The starting design was a 65-residue minibinder, set against an AraC-type arabinose-binding/dimerisation domain-containing protein from Paenibacillaceae. Every structure here was computed, and every effect on binding was inferred from those models rather than measured.

The target: MHRHDPFLASSRFLLIFLDSAPGNKNMQTYDLNNHLESAPKHIGALMGFERTKVLQLQLRAGAFVPEHDTDADVLIIVQKGTAVFDFSGKQVELTPQTLLHMLPLEKHSVRALDEDVEMVVIRIER

The starting binder: MSEEIKKILKKAIEEAKGMSSSEKYKHYKKVLEENGITKEEVYKVSIEMNDDEIFVLAYLLAMYQ

Modelled complex:
Amino acid sequence: MHRHDPFLASSRFLLIFLDSAPGNKNMQTYDLNNHLESAPKHIGALMGFERTKVLQLQLRAGAFVPEHDTDADVLIIVQKGTAVFDFSGKQVELTPQTLLHMLPLEKHSVRALDEDVEMVVIRIER
Amino acid sequence: MSEEIKKILKKAIEEAKGMSSSEKYKHYKKVLEENGITKEEVYKVSIEMNDDEIFVLAYLLAMYQ
Repeated sequence: MHRHDPFLASSRFLLIFLDSAPGNKNMQTYDLNNHLESAPKHIGALMGFERTKVLQLQLRAGAFVPEHDTDADVLIIVQKGTAVFDFSGKQVELTPQTLLHMLPLEKHSVRALDEDVEMVVIRIER
Repeated sequence: MSEEIKKILKKAIEEAKGMSSSEKYKHYKKVLEENGITKEEVYKVSIEMNDDEIFVLAYLLAMYQ
């Protein structure tokens, strides 16, 4: 008997439907707050599930993140501003109208130019 | 306290040179546990000390949870 005690079993078909079934996850929203009033750079986790991790990365104008990589696919979207990614000397600009996909182990650095940039980073393990 | 944490983290970064990202994560996580340092403290030290390498360490910790 699946964790249903006899009482639940006697409400049978309604319980099998468990429209309110425990453990089912509804849609959720996550606020993309700006943290750059209190720090020149911000990194924070927003949420994760399965092999996916979603983070905020925010840089004040002129700030940067030195070269690094990760063993995962990464999608970058820009909420606001412009980011410049450097892949071993090849520079790629990201704006709110672009989407970047980085393959696992691609080394890169990222910087803000003359305005602040707010990014969402989606890391997906293979 | 921030200076002590910075010394520990810079040593950990040096020890991790040449490791893969996943190996770096495991090493940093162990160093944090051994020294009672939280992920939040790593981020705060990176900002307070204006240390970009420590910021990358904080970023790696956030990525791999």

The binder sat with its third and fourth helices against a set of target strands and loops. From helix 3, Y43 hydrogen-bonded to the backbone of target K41 and lay against target H42 and I43, while binder I47 covered target A39, P40 and K41.

On helix 4, D52 formed a salt bridge with target K41, and F55 nestled among target K41, H42, I43, L57 and V65. Binder V56 touched target P66, and binder Y59 met target I43, L57 and H68. At the end of the chain, M63 and Y64 reached target T70 and R123, and Q65 hydrogen-bonded to target K53.

Each step made replacements in the best design so far, which we will call the reference.

## Step 1: A62L

We begin on helix 4, where A62L left predicted binding essentially unchanged. The alanine had only grazed target I43, K53 and L55, whereas leucine rested on target I43 and G44. Binder Y64, meanwhile, lost its hydrogen bond to target R123. There seemed to be room for a larger hydrophobic group, but with no clear gain, the starting design remained the reference.

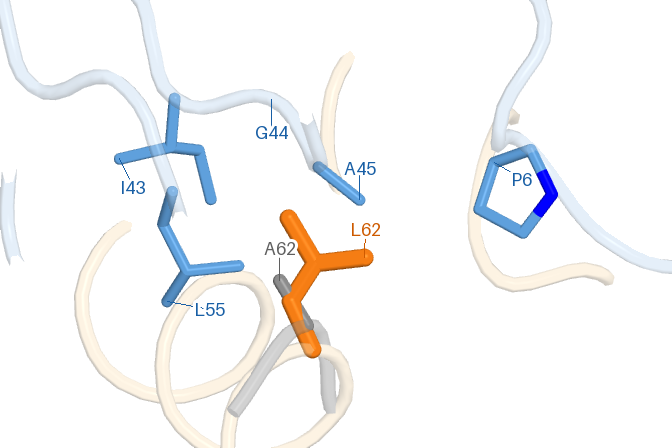
A62L near target I43, G44, A45 and L55, with the old side chain in gray, the new one in orange and target residues in blue. Dashes in these pictures mark polar contacts in a single prediction; only those that persist from model to model count as bonds in the text.

## Step 2: D52P

With D52P, also on helix 4, the modelled interface deteriorated. Proline kept the contact with target P66 and added target F64, but the salt bridge to target K41 was gone. Losing that charge pair is a likely cause, though proline can also strain a helix.

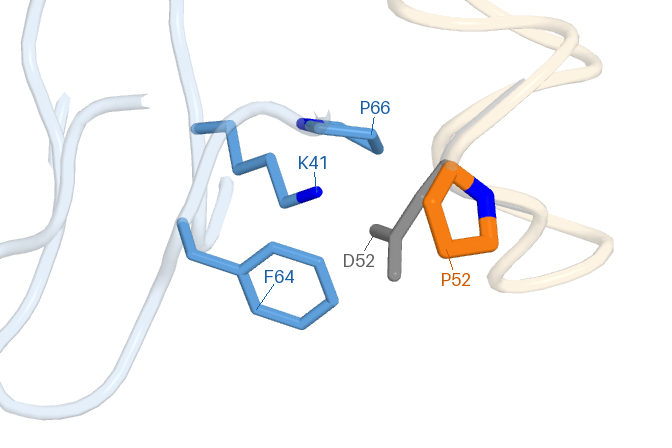
D52P beside target K41, F64 and P66.

## Step 3: F55L

The replacement F55L, in the middle of helix 4, was predicted to be very harmful. Phenylalanine had spanned target K41, H42, I43, L57 and V65; with leucine, the binder could no longer be placed reliably. Both are hydrophobic, so this hollow probably depended on the size and flat shape of the ring.

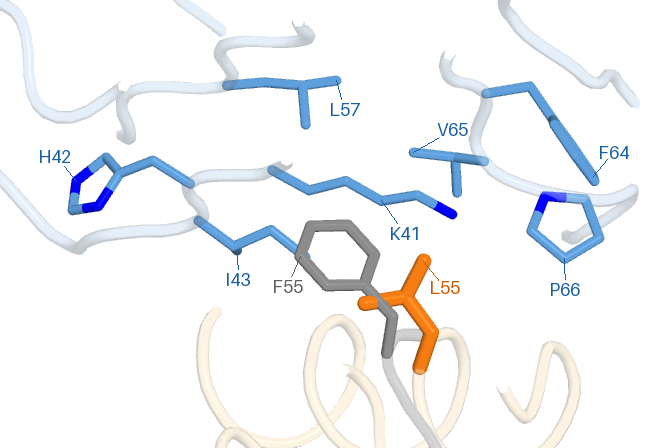
F55L among target K41, H42, I43, L57 and V65.

## Step 4: S21D and A58T

Pairing S21D on helix 2 with A58T on helix 4 sharply reduced predicted binding. Serine had only skirted the target loop from D69 to D71. Aspartate hydrogen-bonded to target T70, but brought its negative charge close to target D69 and D71. Threonine pressed on target I43, which alanine had merely brushed, and binder Y43 lost that contact. Repulsion, crowding or both could have been responsible.

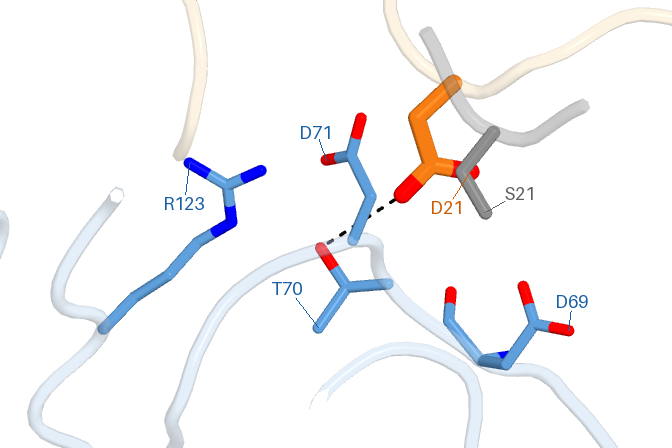
S21D facing target D69, T70, D71 and R123.

## Step 5: I47M and V56W

Next came I47M on helix 3 and V56W on helix 4, and the modelled interface deteriorated badly. The whole binder shifted. Methionine lay on target H35 and H42, away from the isoleucine's old site, and tryptophan spread from target P66 onto V65 and H68. Binder Y43 lost its original contacts, and binder K39 came near the like charge of target K53. The bulky tryptophan may have forced the move, though neither replacement was tried alone.

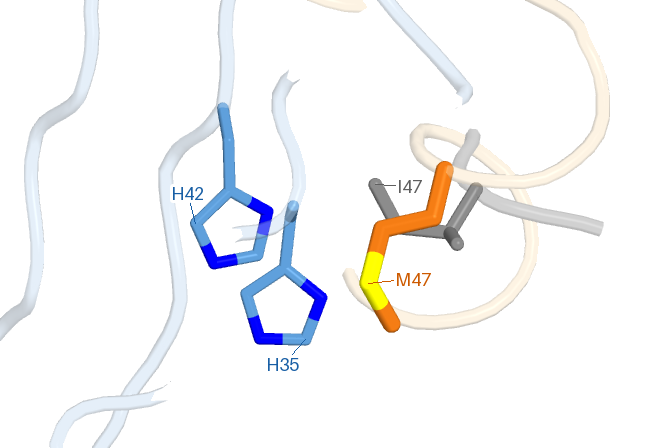
I47M near target H35 and H42, with the old binder laid onto the new pose.

## Step 6: A58L and Y59F

Two neighbours on helix 4 changed together, A58L and Y59F, and predicted binding was reduced. Phenylalanine kept the tyrosine's partners and added target V65. Leucine settled on target I43, while binder Y43 lost both that contact and its hydrogen bond to the backbone of target K41. As in step 4, a larger residue at binder position 58 may have displaced Y43.

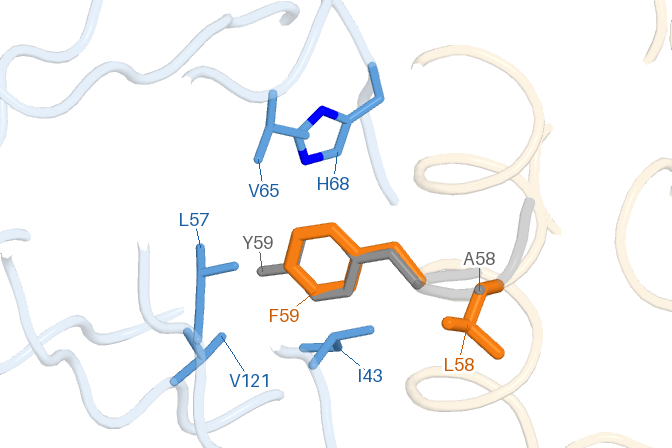
Y59F and A58L around target I43, L57, V65 and H68.

## Step 7: Y64A

Y64A, at the end of helix 4, was predicted to be harmless, and the reference stayed as it was. The tyrosine's hydrogen bonds to target T70 and R123 disappeared, while the alanine's backbone bonded to target K53. Hydrogen bonds at an exposed edge compete with water, which may be why these proved dispensable.

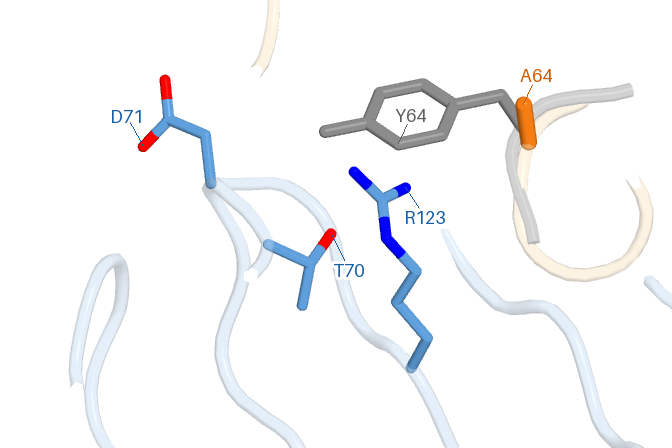
Y64A beside target T70, D71 and R123.

## Step 8: S21E and D52S

Predicted binding fell steeply with S21E on helix 2 and D52S on helix 4. Glutamate gained a salt bridge to target R123 and hydrogen bonds to target T70 and the D71 backbone, while binder Y64 lost its bonds to target T70 and R123. Serine offered target K41 only a neutral hydrogen bond. The lost charge pair echoed step 2, but glutamate beside an acidic loop may have contributed too.

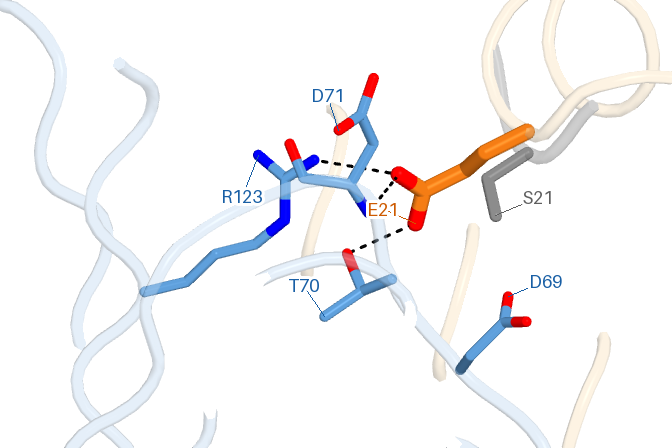
S21E near target D69, T70, D71 and R123, with the old binder laid onto the new pose.

## Step 9: K6Y and E41D

K6Y on helix 1 and E41D on helix 3 together left predicted binding about the same. Neither binder position touched the target consistently, before or after, which probably explains the indifference. The starting design was still the reference.

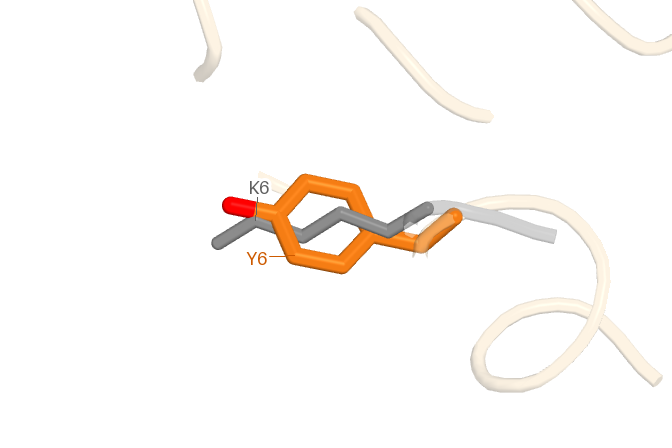
K6Y, with no target residue close enough to be drawn.

## Step 10: S21V and Y64F

The combination of S21V on helix 2 and Y64F on helix 4 was predicted to be harmful. Valine lay against target D69, T70 and D71. Phenylalanine stayed on target R123 but lacked the hydroxyl for hydrogen bonding. Since alanine had been tolerated at binder position 64, suspicion fell on the nonpolar valine against a charged loop, although this pair could not prove it.

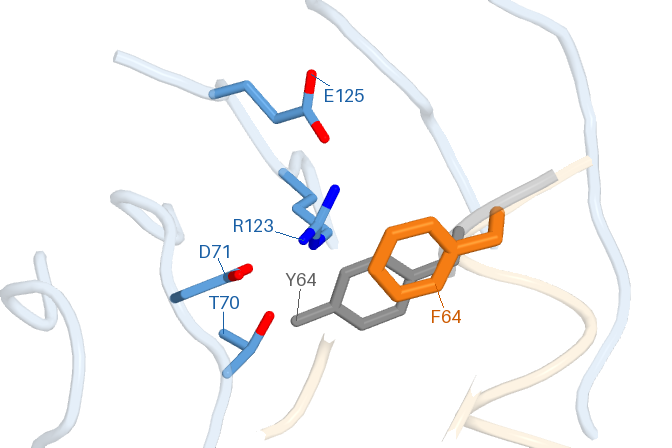
Y64F near target T70, D71 and R123.

## Step 11: Y43A

On helix 3, Y43A made the modelled interface deteriorate. Alanine could neither reach the backbone of target K41 nor cover target H42 and I43, and binder I47 also slipped off target K41. The tyrosine apparently helped hold this helix against the strand.

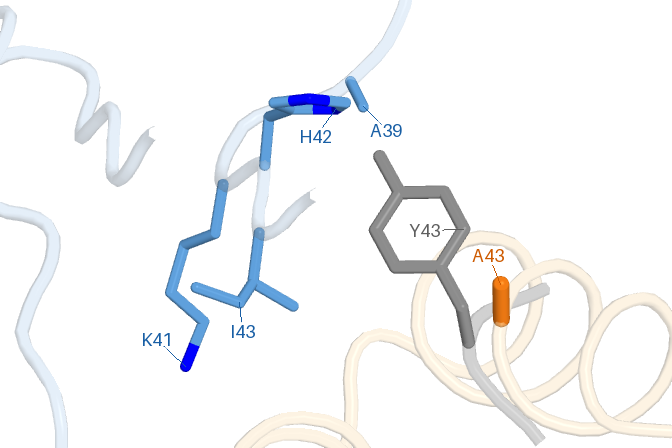
Y43A opposite target A39, K41, H42 and I43.

## Step 12: I47L and F55M

I47L on helix 3, together with F55M on helix 4, greatly reduced predicted binding. No dependable placement emerged, so there were no new contacts to read. Given step 3, flexible methionine was probably a poor substitute for the ring, though leucine's part remained unknown.

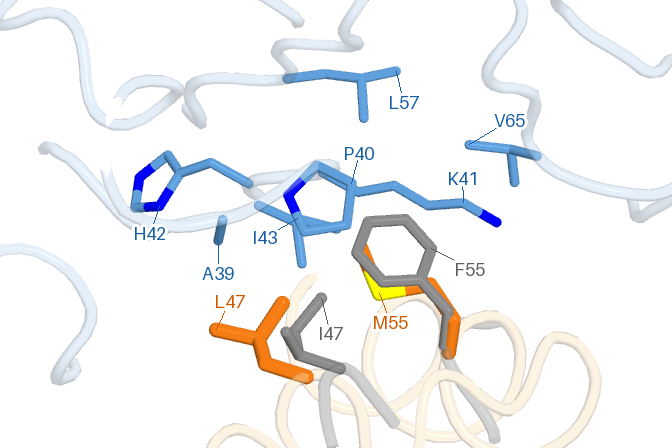
F55M and I47L by target A39, P40, K41, H42, I43, L57 and V65.

## Step 13: Y59K and A62R

The helix 4 replacements Y59K and A62R were predicted to be severely harmful. The binder's position on the target became uncertain. The original residues had faced a largely nonpolar patch around target I43, L55 and L57, where two positive charges would plausibly be costly to bury, especially with target K53 nearby.

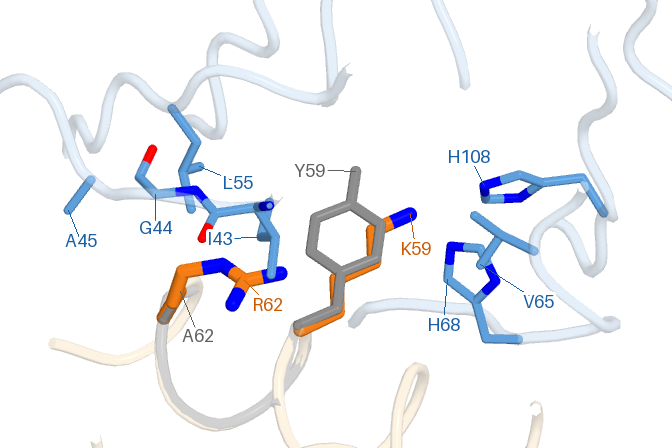
Y59K and A62R near target I43, L55, V65 and H68, with the variant laid onto the earlier design's pose.

## Step 14: Y43S

Returning to helix 3, Y43S reduced predicted binding. Like alanine, serine made no lasting contact, and binder I47 again came away from target K41. A hydroxyl alone seemed insufficient without the ring that carried it to the target and supplied the packing.

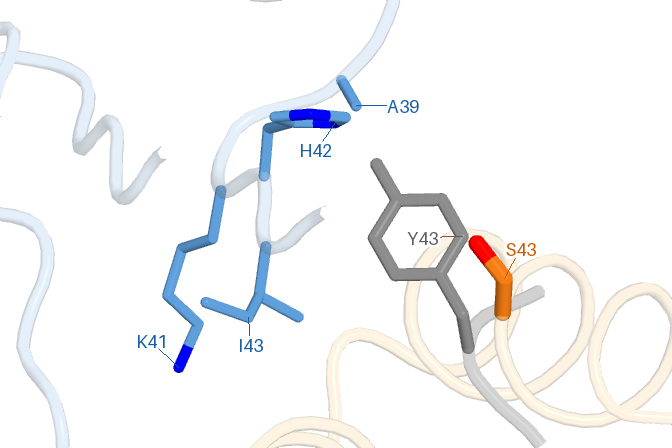
Y43S opposite target A39, K41, H42 and I43.

## Step 15: Y59I

With Y59I on helix 4, the modelled interface improved, and this design became the reference. Isoleucine kept the contact with target I43 but gave up target L57 and H68, while binder V56 picked up target H68. The contacts alone do not explain the gain; perhaps a compact hydrophobic side chain let the helix sit more comfortably.

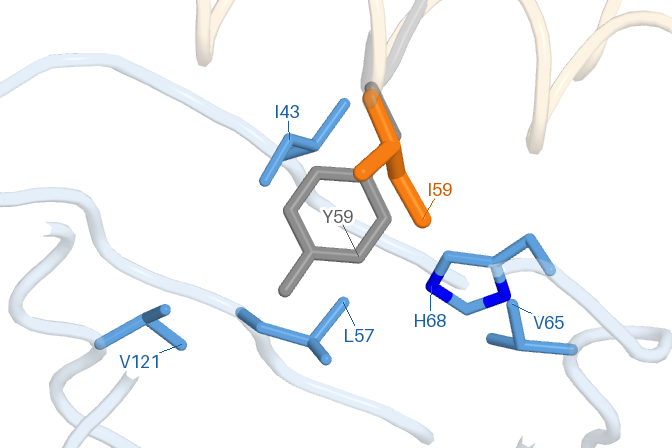
Y59I among target I43, L57, V65 and H68.

## Step 16: A58W

Adding A58W to helix 4 of the new reference cut predicted binding drastically. Tryptophan packed against target I43 and hydrogen-bonded to its backbone. But binder Y43 lost its packing on target H42 and I43 and its backbone partner, target K41, gaining only a hydrogen bond to target H42. This single replacement supported the suspicion from steps 4 and 6 that bulk here crowds the tyrosine out.

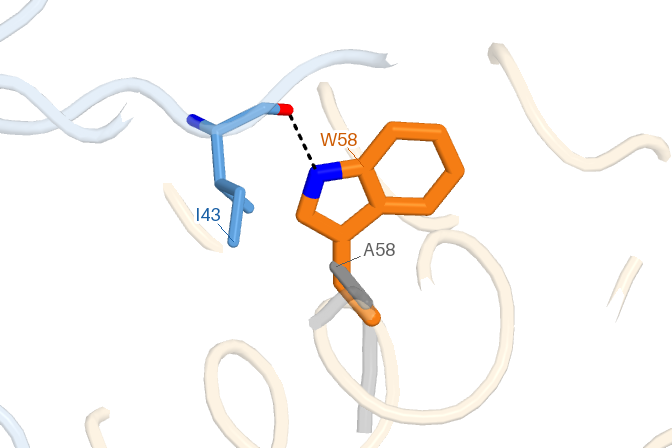
A58W against target I43.

## Step 17: A62L and M63D

A62L and M63D, adjacent on helix 4, were predicted to be helpful, and both joined Y59I in the reference. Leucine covered target I43, G44 and L55, where alanine had offered a backbone hydrogen bond to target K53. Methionine had simply leaned on target T70 and R123; aspartate hydrogen-bonded to the threonine and, through its own backbone, to the arginine. Those gains apparently outweighed the hydrogen bonds that binder Y64 lost. A62L had been neutral in step 1, but before Y59I, so the credit could not be divided.

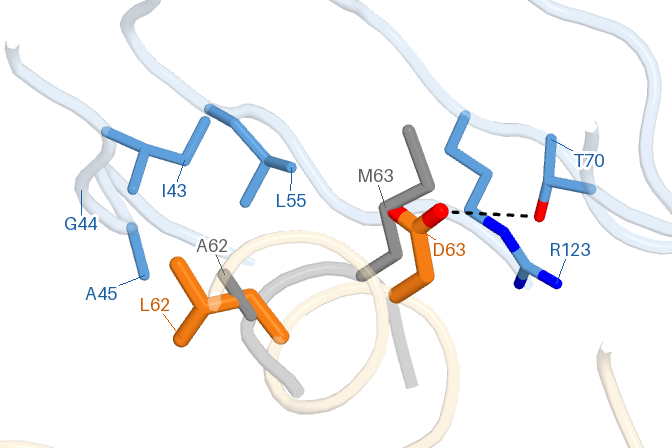
M63D and A62L near target I43, G44, L55, T70 and R123.

## Step 18: V56E and D63M

When V56E and the reversal D63M were made on helix 4, predicted binding was greatly reduced. Glutamate touched target H68 but lost the valine's contact with target P66. Methionine added packing on target L55 but gave up the hydrogen bond to target T70. Either loss could have mattered, as could a charge placed at a formerly nonpolar contact.

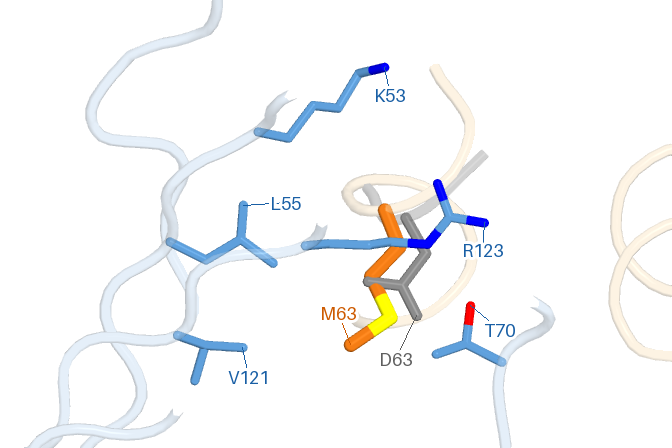
D63M near target K53, L55, T70 and R123.

## The design and its target

The best design was that of step 17, carrying Y59I, A62L and M63D. Its predicted binding was much improved over the start, and its interface was modelled with confidence.

The final binder: MSEEIKKILKKAIEEAKGMSSSEKYKHYKKVLEENGITKEEVYKVSIEMNDDEIFVLAILLLDYQ

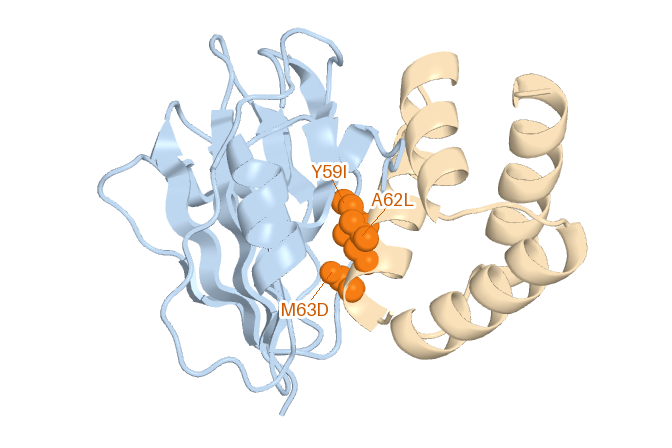
The whole final complex, with the target in pale blue, the binder in pale orange and the side chains that differ from the start as orange spheres.

So what did this target want? The predictions favored a hydrophobic core around target I43, with the aromatic ring of binder F55 at its centre. Beside it, they favored tyrosine at binder position 43, reaching the backbone of target K41, and a small alanine at position 58 to leave it room. Aspartate at position 52 supplied the charge partner for target K41.

Further along the binder, the models preferred isoleucine to tyrosine at position 59, and then leucine at 62 together with aspartate at 63, which matched a nonpolar patch and the polar edge at target T70 and R123. Binder I47, V56 and S21 seemed best kept, though they were only ever changed in pairs, while the ring of Y64 was dispensable in the starting design.

The predictions argued against shrinking binder F55 or Y43, enlarging A58 and removing the charge of D52. More tentatively, they discouraged charges on the hydrophobic face, and acidic or nonpolar residues at binder position 21. New contacts were not enough in themselves, and often came at the expense of those already holding the binder in place.